The starting design is a nanobody that sits against a DUF4437 domain-containing protein from Gammaproteobacteria, mainly through its CDR3 loop. The structures are computational predictions, and every reported effect on binding is likewise computed, not measured by experiment.

Target sequence: MKKFILLIASIIFSQALHAADDIKSVVLKEEKKQFVTVMDPIQFADVYGDASTKSYGRFGKFPANFETPMHVHSHGYRAIVVKGLMTNPFGDEKNAPVMKPGSFWSVKAGDNHKTACVSDVSCEFFVYSEHSFDFKVVDEK

Starting nanobody: QLQLVESGGGLVQAGGSMRLSCAASRNVIDDEMGWHRQAPGKQRELVAKIYDGKTYYADSVKGRFTISRDNTKNTVYLQMNSLKVEDTAVYYCAAVEFKSMNPYWGQGTQVTVSS

In silico complex, binder last:
């Protein structure tokens, strides 16, 4: 009697996971932005996605001369300055560049940073990520 | 994910009262809850909000409107008294999830105040 050894080949399906394309065709005119205070005095105006669970893009607004506490995010983001003058110092950075409208910055997950509006007029930026957003204040010691 | 569903809107005569309800799909005790309204041709405006027992009211509704919440039912209310024609709007329930700095919106309920 010949013994048949049944080799079960485990096909590891290692497809690169393609995130569903959540981008929709949209035009949002300046006057149609709907800013909501999400953590006083920080405001966001949503454009696409869902920052709590999915990829997102939204406008942020800071009042003049406002700085966040030191904080981190579980996921990184990218941002572009739209109005005002901003800084984004990382860690103990003392002389962070002043960003004019059209400037870009990004934050890696876990990087301690602050974000500030350093102009005497309010600042606006567009922030986007392929991942959800959170905000965790870091105790300074 | 959070879903918000408003109810209680409709037609009311000036000087009358109406109570709006907002049912949340999860516990919202840690969220800031609020009501916004949008009149025809106008931008959406904050009407009232509540977080951690503290309330805020727009000047146009102070003394006439009361926001409250029942956390055991995941429900937020807006009691509207002494209604005026200028209170006519679509009223939206909103929640702010502070962890994500993300607002959530209901679909809105129409309130029409007739003279």
């Amino acid at each position: 009697m010949k013994k048949f050894i049944l080799l079960i080949a485990s096909i590891i399906f290692s497809q690169a996971l393609h995130a569903a394309d959540d981008i929709k065709s949209v035009v949002l005119k300046e006057e149609k932005k709907q800013f909501v205070t999400v953590m006083d005095p920080i405001q966001f105006a949503d454009v696409y996605g869902d920052a709590s669970t999915k990829s997102y893009g939204r406008f942020g607004k800071f009042p003049a001369n406002f700085e966040t506490p030191m904080h981190v995010h579980s996921h990184g983001y990218r941002a572009i300055v739209v109005k005002g003058l901003m800084t984004n110092p990382f860690g103990d950075e003392k002389n962070a560049p002043v960003m004019k409208p059209g400037s870009f910055w990004s934050v890696k997950a876990g990087d301690n940073h602050k974000t500030a509006c350093v102009s005497d007029v309010s600042c606006e930026f567009f922030v986007y990520s392929e991942h959800s957003f959170d905000f965790k204040v870091v105790d300074e010691k | 994910q959070l879903q918000l569903v408003e109810s209680g809107g409709g037609l009311v005569q000036a000087g009358g009262s109406m109570r709006l309800s907002c049912a949340a799909s999860r516990n919202v005790i840690d969220d800031e809850m609020g009501w916004h309204r949008q009149a025809p041709g106008k931008q959406r405006e904050l009407v009232a909000k509540i977080y951690d027992g503290k309330t805020y009211y727009a000047d146009s509704v102070k003394g006439r409107f009361t926001i409250s919440r029942d956390n055991t039912k995941n429900t937020v209310y807006l009691q509207m008294n002494s209604l005026k024609v200028e209170d006519t709007a679509v009223y939206y329930c909103a929640a702010v999830e502070f962890k994500s700095m993300n607002p959530y919106w209901g679909q809105g309920t129409q309130v029409t105040v007739s003279s």

Residues are numbered sequentially along each chain, not by an antibody scheme. The binder's Met101 lies among target Val38, Met39, Ile42, Phe44, Phe133 and Phe135, while its Val96, Phe98 and Pro103 gather around target Val38. The backbones of binder Ser100 and Met101 hydrogen-bond to target Arg58, and binder Asn102 and Tyr104 meet a target loop running from Asp50 to Ser52. Each mutant is made from, and compared with, the best design so far, called the baseline.

The CDR3 double mutant F98Y/K99V ranks far lower than the starting design. Beforehand, Phe98 rests against target Val38 and Met39, and Lys99 pairs backbone to backbone with target Phe135. The mutant cannot be placed reliably on the target. A hydroxyl beside nonpolar residues or a branched side chain in the loop could be responsible, but their effects cannot be separated.

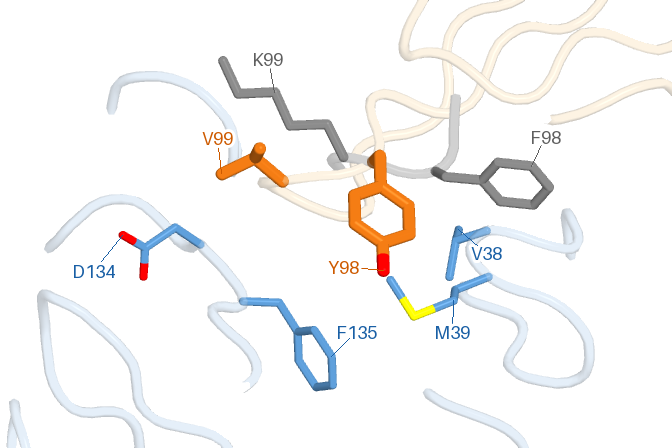
F98Y and K99V are shown with target Val38, Met39, Asp134 and Phe135, with old side chains in gray, new ones in orange and target residues in blue. Here and below, any dashes link polar atoms that lie close in one sampled model; the text counts only contacts that most of the models share.

D31L, in CDR1, is favored by the calculation and becomes the baseline. Neither aspartate nor leucine keeps a steady contact with the target. Elsewhere, binder Arg44 gains a hydrogen bond to target Gln34, while binder Phe98 and Trp105 lose their packing against target Met39 and Val36, respectively. These shifts do not clearly explain the gain.

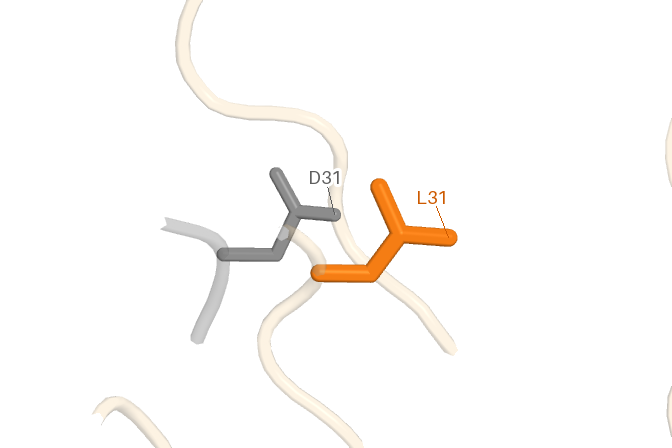
D31L is shown on the binder, with no target residue near enough to draw.

With F98G and Y104V together, predicted affinity falls sharply. In the baseline, Phe98 leans on target Val38, and Tyr104 hydrogen-bonds to target Asp50 and Ser52. No dependable binding mode emerges once both rings are gone. Lost packing, lost polar contacts and the flexibility of glycine are all plausible contributors.

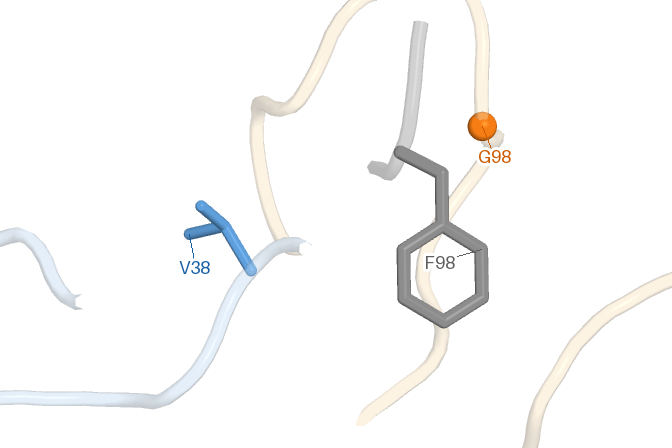
F98G is shown beside target Val38.

N102T, in CDR3, ranks higher and is carried forward. Asparagine lies against target Ala51 and hydrogen-bonds to its backbone, whereas threonine bonds to the backbone of neighboring Ser52. Binder Trp105 also regains its contact with target Val36. The shorter hydroxyl-bearing side chain may suit this target loop better, letting nearby parts of the binder settle.

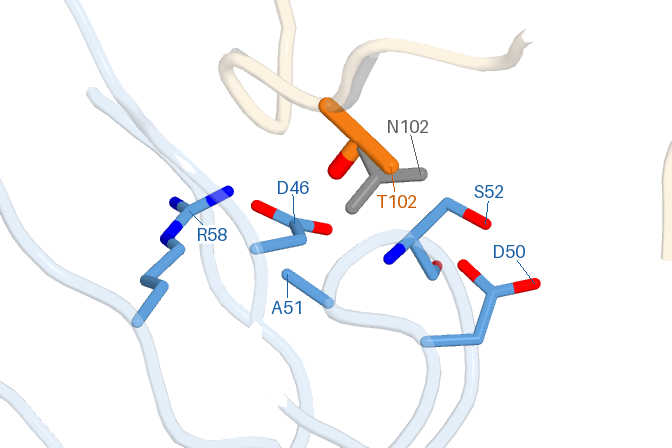
N102T is shown with target Asp46, Asp50, Ala51, Ser52 and Arg58.

K99S leaves predicted affinity essentially unchanged, and the baseline keeps its lysine. Both residues only graze target Phe133, Asp134 and Phe135, which suggests that the length and positive charge of this side chain add little.

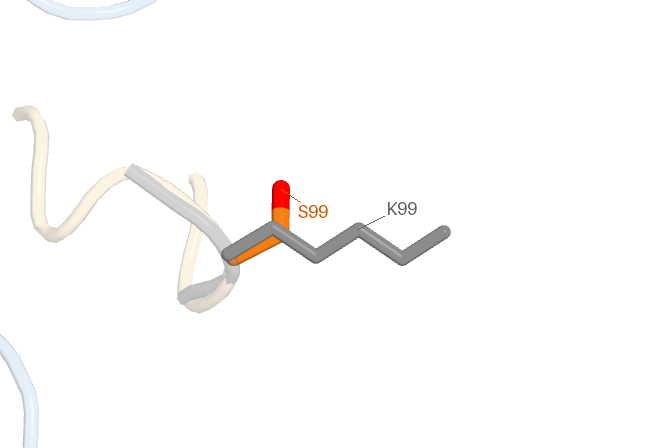
K99S is shown on the binder, with no target residue within drawing range.

S100P is computed to be highly unfavorable. Ser100 nestles against target Ser52 and hydrogen-bonds through its backbone to target Arg58, but the proline mutant has no well-defined position on the target. Proline restricts backbone geometry and may prevent the loop from taking the shape these contacts require.

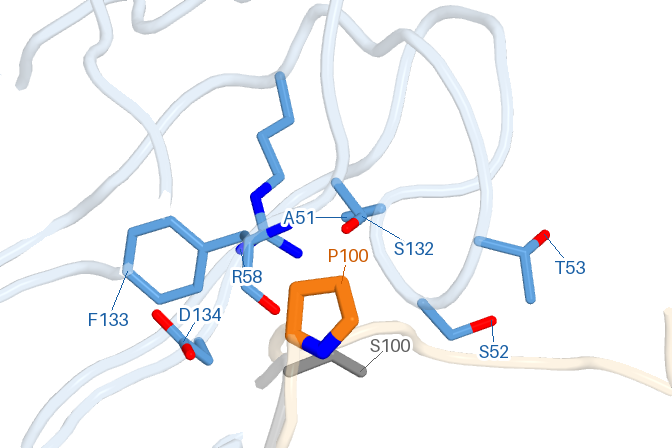
S100P is overlaid on the baseline pose, near target Ser52, Arg58, Phe133 and Asp134.

V96A, near the start of CDR3, ranks far lower. Alanine still touches target Val38, as valine does, and binder Pro103 even gains a contact with target Phe44, so the contacts alone do not explain the drop. One possibility is that the smaller side chain buries less of the nonpolar strand.

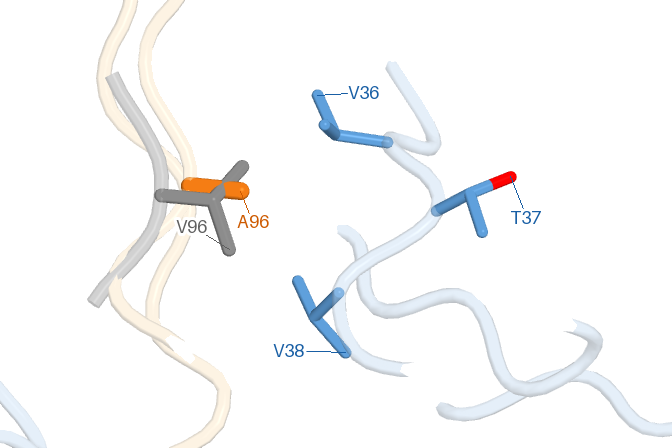
V96A is shown against target Val36, Thr37 and Val38.

Predicted affinity rises with V96I and Y104W, and both mutations enter the baseline. Isoleucine keeps valine's contact with target Val38 and extends to Val36. Tryptophan gives up tyrosine's hydrogen bonds to target Asp50 and Ser52, along with its packing against Asp50, and instead rests on Ser52. Broader nonpolar coverage may outweigh the lost bonds. That reading agrees with V96A, although neither mutation can be credited alone.

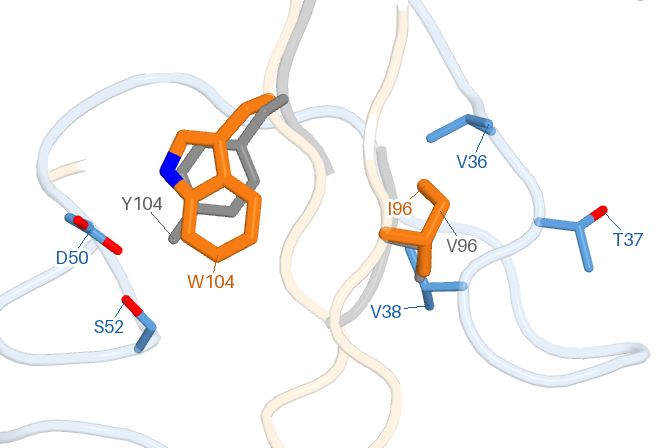
V96I and Y104W are shown with target Val36, Thr37, Val38, Asp50 and Ser52.

The combination of F98W and S100I is strongly disfavored by the calculation. In the baseline, Phe98 contacts target Val38, and Ser100 engages target Ser52 and Arg58. With both side chains enlarged, the modelled complex is too uncertain to interpret. Crowding at either position could be the cause.

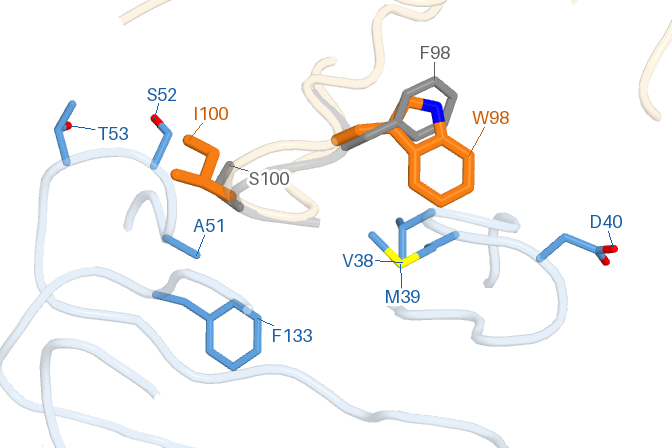
F98W and S100I are overlaid on the baseline pose, near target Val38, Met39, Ser52 and Phe133.

S100I on its own also ranks far lower. Isoleucine still touches target Ser52 and reaches Asp134, but the backbone hydrogen bond to target Arg58 disappears. Binder Thr102 loses its bond to target Ser52, and binder Ile96 and Arg44 stop packing against target Val36 and Gln34, respectively. New contacts, from binder Gln43 to the backbone of target Glu31 and from binder Phe98 to target Met39, do not compensate. The added bulk appears to shift the binder, and it could suffice to explain the preceding double mutant.

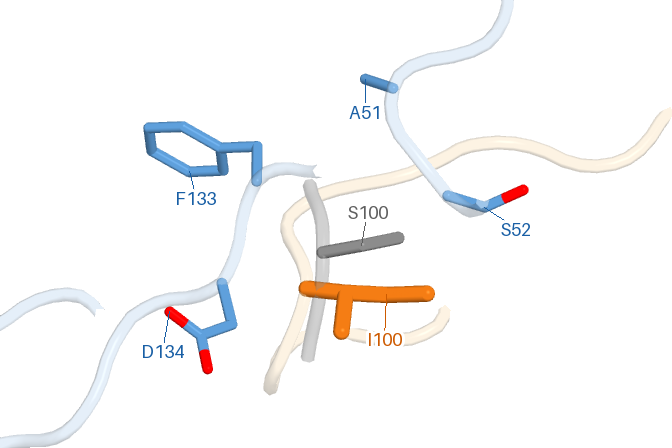
S100I is shown with target Ala51, Ser52, Phe133 and Asp134.

When F98L is paired with M101G, predicted affinity falls steeply. Glycine removes the side chain that fills the hydrophobic patch around target Ile42, Phe44, Phe133 and Phe135, while leucine replaces the ring lying on target Val38. The calculation finds no convincing placement for this mutant. Emptying the patch is a likely cause, though it is not tested separately.

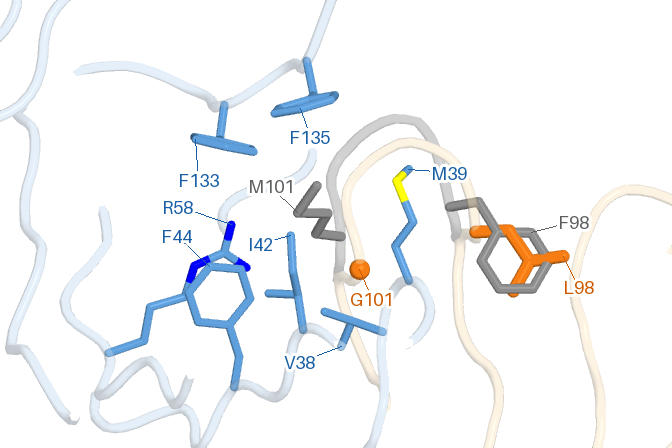
F98L and M101G are overlaid on the baseline pose, among target Val38, Met39, Ile42, Phe44, Arg58, Phe133 and Phe135.

The single mutation F98V is computed to be unfavorable. Where phenylalanine presses against target Val38, valine only brushes Met39, and binder Ile96 loses touch with target Val36. Being nonpolar is apparently not enough here, and the position probably also needs the reach that the ring provides.

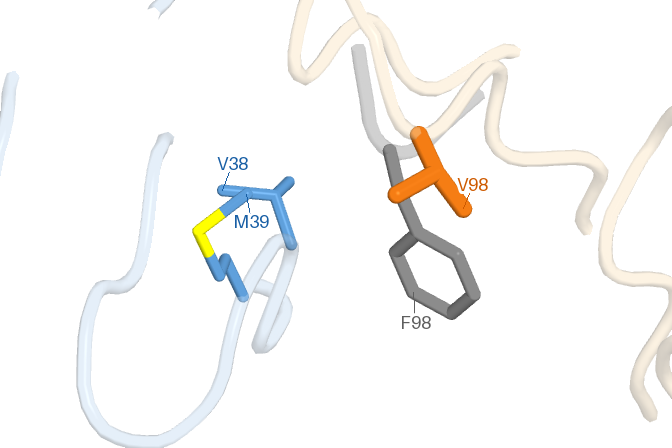
F98V is shown beside target Val38 and Met39.

M101W with W104L ranks far below the baseline. Methionine's flexible chain fits among the target's hydrophobic residues, and Trp104 covers target Ser52, but no reliable arrangement is found after their replacement. A rigid indole may be too large for the methionine site, and the smaller leucine at position 104 may also cost packing.

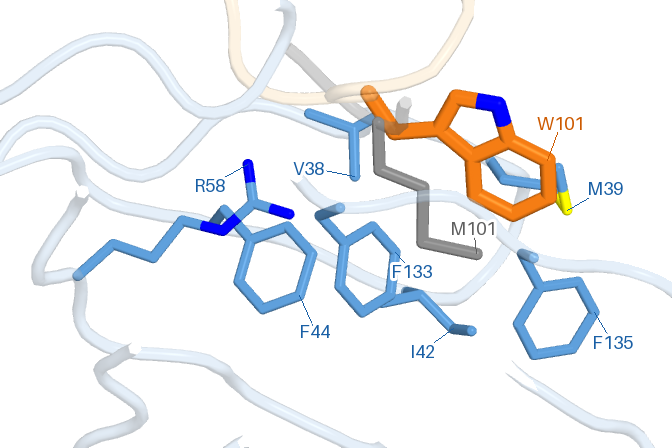
M101W is overlaid on the baseline pose, among target Val38, Met39, Ile42, Phe44, Arg58, Phe133 and Phe135.

T102V combined with P103N is strongly disfavored by the calculation. Valine lies against target Ala51 and Ser52 but lacks threonine's hydroxyl, and the hydrogen bond to the Ser52 backbone is lost. Of proline's contacts with target Val36, Val38 and Asp46, asparagine keeps only Val36. Binder Arg44 also loses its bond to target Gln34. The missing polar contacts and a looser, less well packed loop may each contribute.

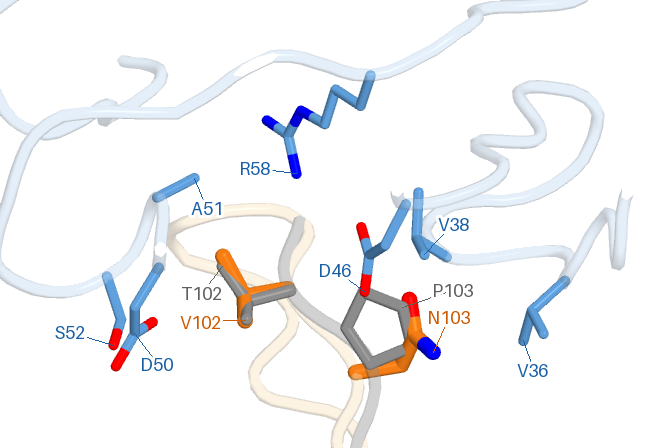
T102V and P103N are shown with target Val36, Val38, Asp46, Ala51 and Ser52.

S100V brings a large fall in predicted affinity. Valine touches target Asp134 in place of Ser52 and loses the backbone hydrogen bond to target Arg58. Binder Ile96 and Pro103 both lose contact with target Val36, and binder Thr102 no longer bonds to target Ser52, although binder Gln43 gains a bond to the backbone of target Glu31. The resemblance to S100I suggests that even a modest branched side chain unseats the loop.

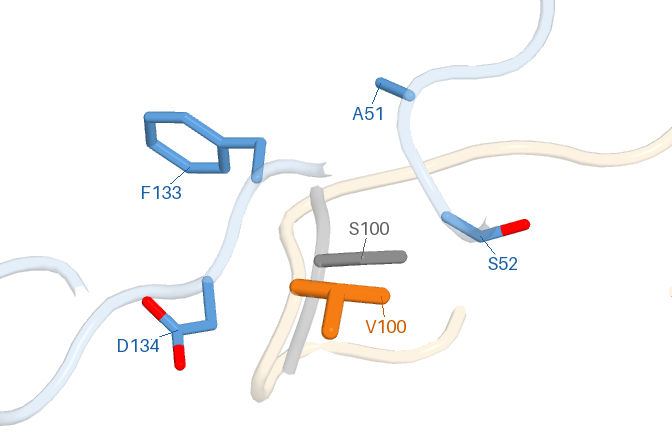
S100V is shown with target Ala51, Ser52, Phe133 and Asp134.

The best design overall carries D31L, V96I, N102T and Y104W. It ranks far higher than the starting nanobody, and its interface is predicted with confidence.

Final nanobody: QLQLVESGGGLVQAGGSMRLSCAASRNVIDLEMGWHRQAPGKQRELVAKIYDGKTYYADSVKGRFTISRDNTKNTVYLQMNSLKVEDTAVYYCAAIEFKSMTPWWGQGTQVTVSS

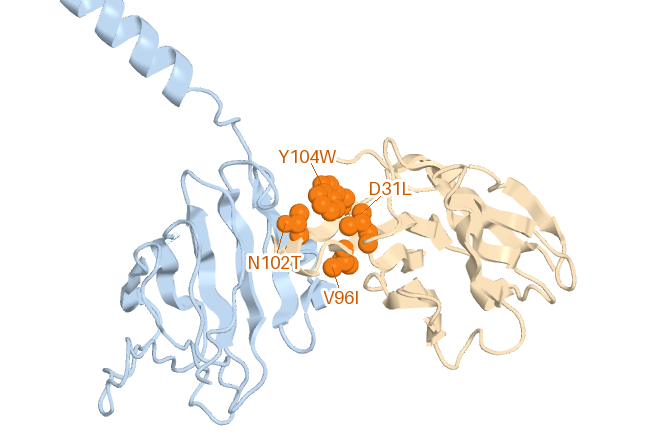
The whole final complex is shown with the target in pale blue, the binder in pale orange and the side chains that differ from the start as orange spheres.

Against this target, the predictions favor a CDR3 that combines close nonpolar packing with an undisturbed backbone. Binder Met101 occupies the central hydrophobic patch, while Ile96, Phe98 and Pro103 cover the strand bearing target Val36 and Val38. Position 100 does best with a small serine, which preserves the backbone bond to target Arg58. At target Ser52, the preferred design offers a hydrogen-bonding threonine at position 102 and an aromatic ring at 104, where tryptophan is favored in combination with Ile96. Framework residues Gln1, Arg44 and Trp105 add contacts with target Asp50, Gln34 and Val36, respectively. Binder position 99 accepts serine as readily as lysine, and Leu31 helps without steady contact.

The calculations argue against shrinking binder positions 96 or 98 and against proline or branched side chains at 100. They also caution against replacing Met101 or Pro103, or removing the ring at 104, although that evidence comes only from double mutants.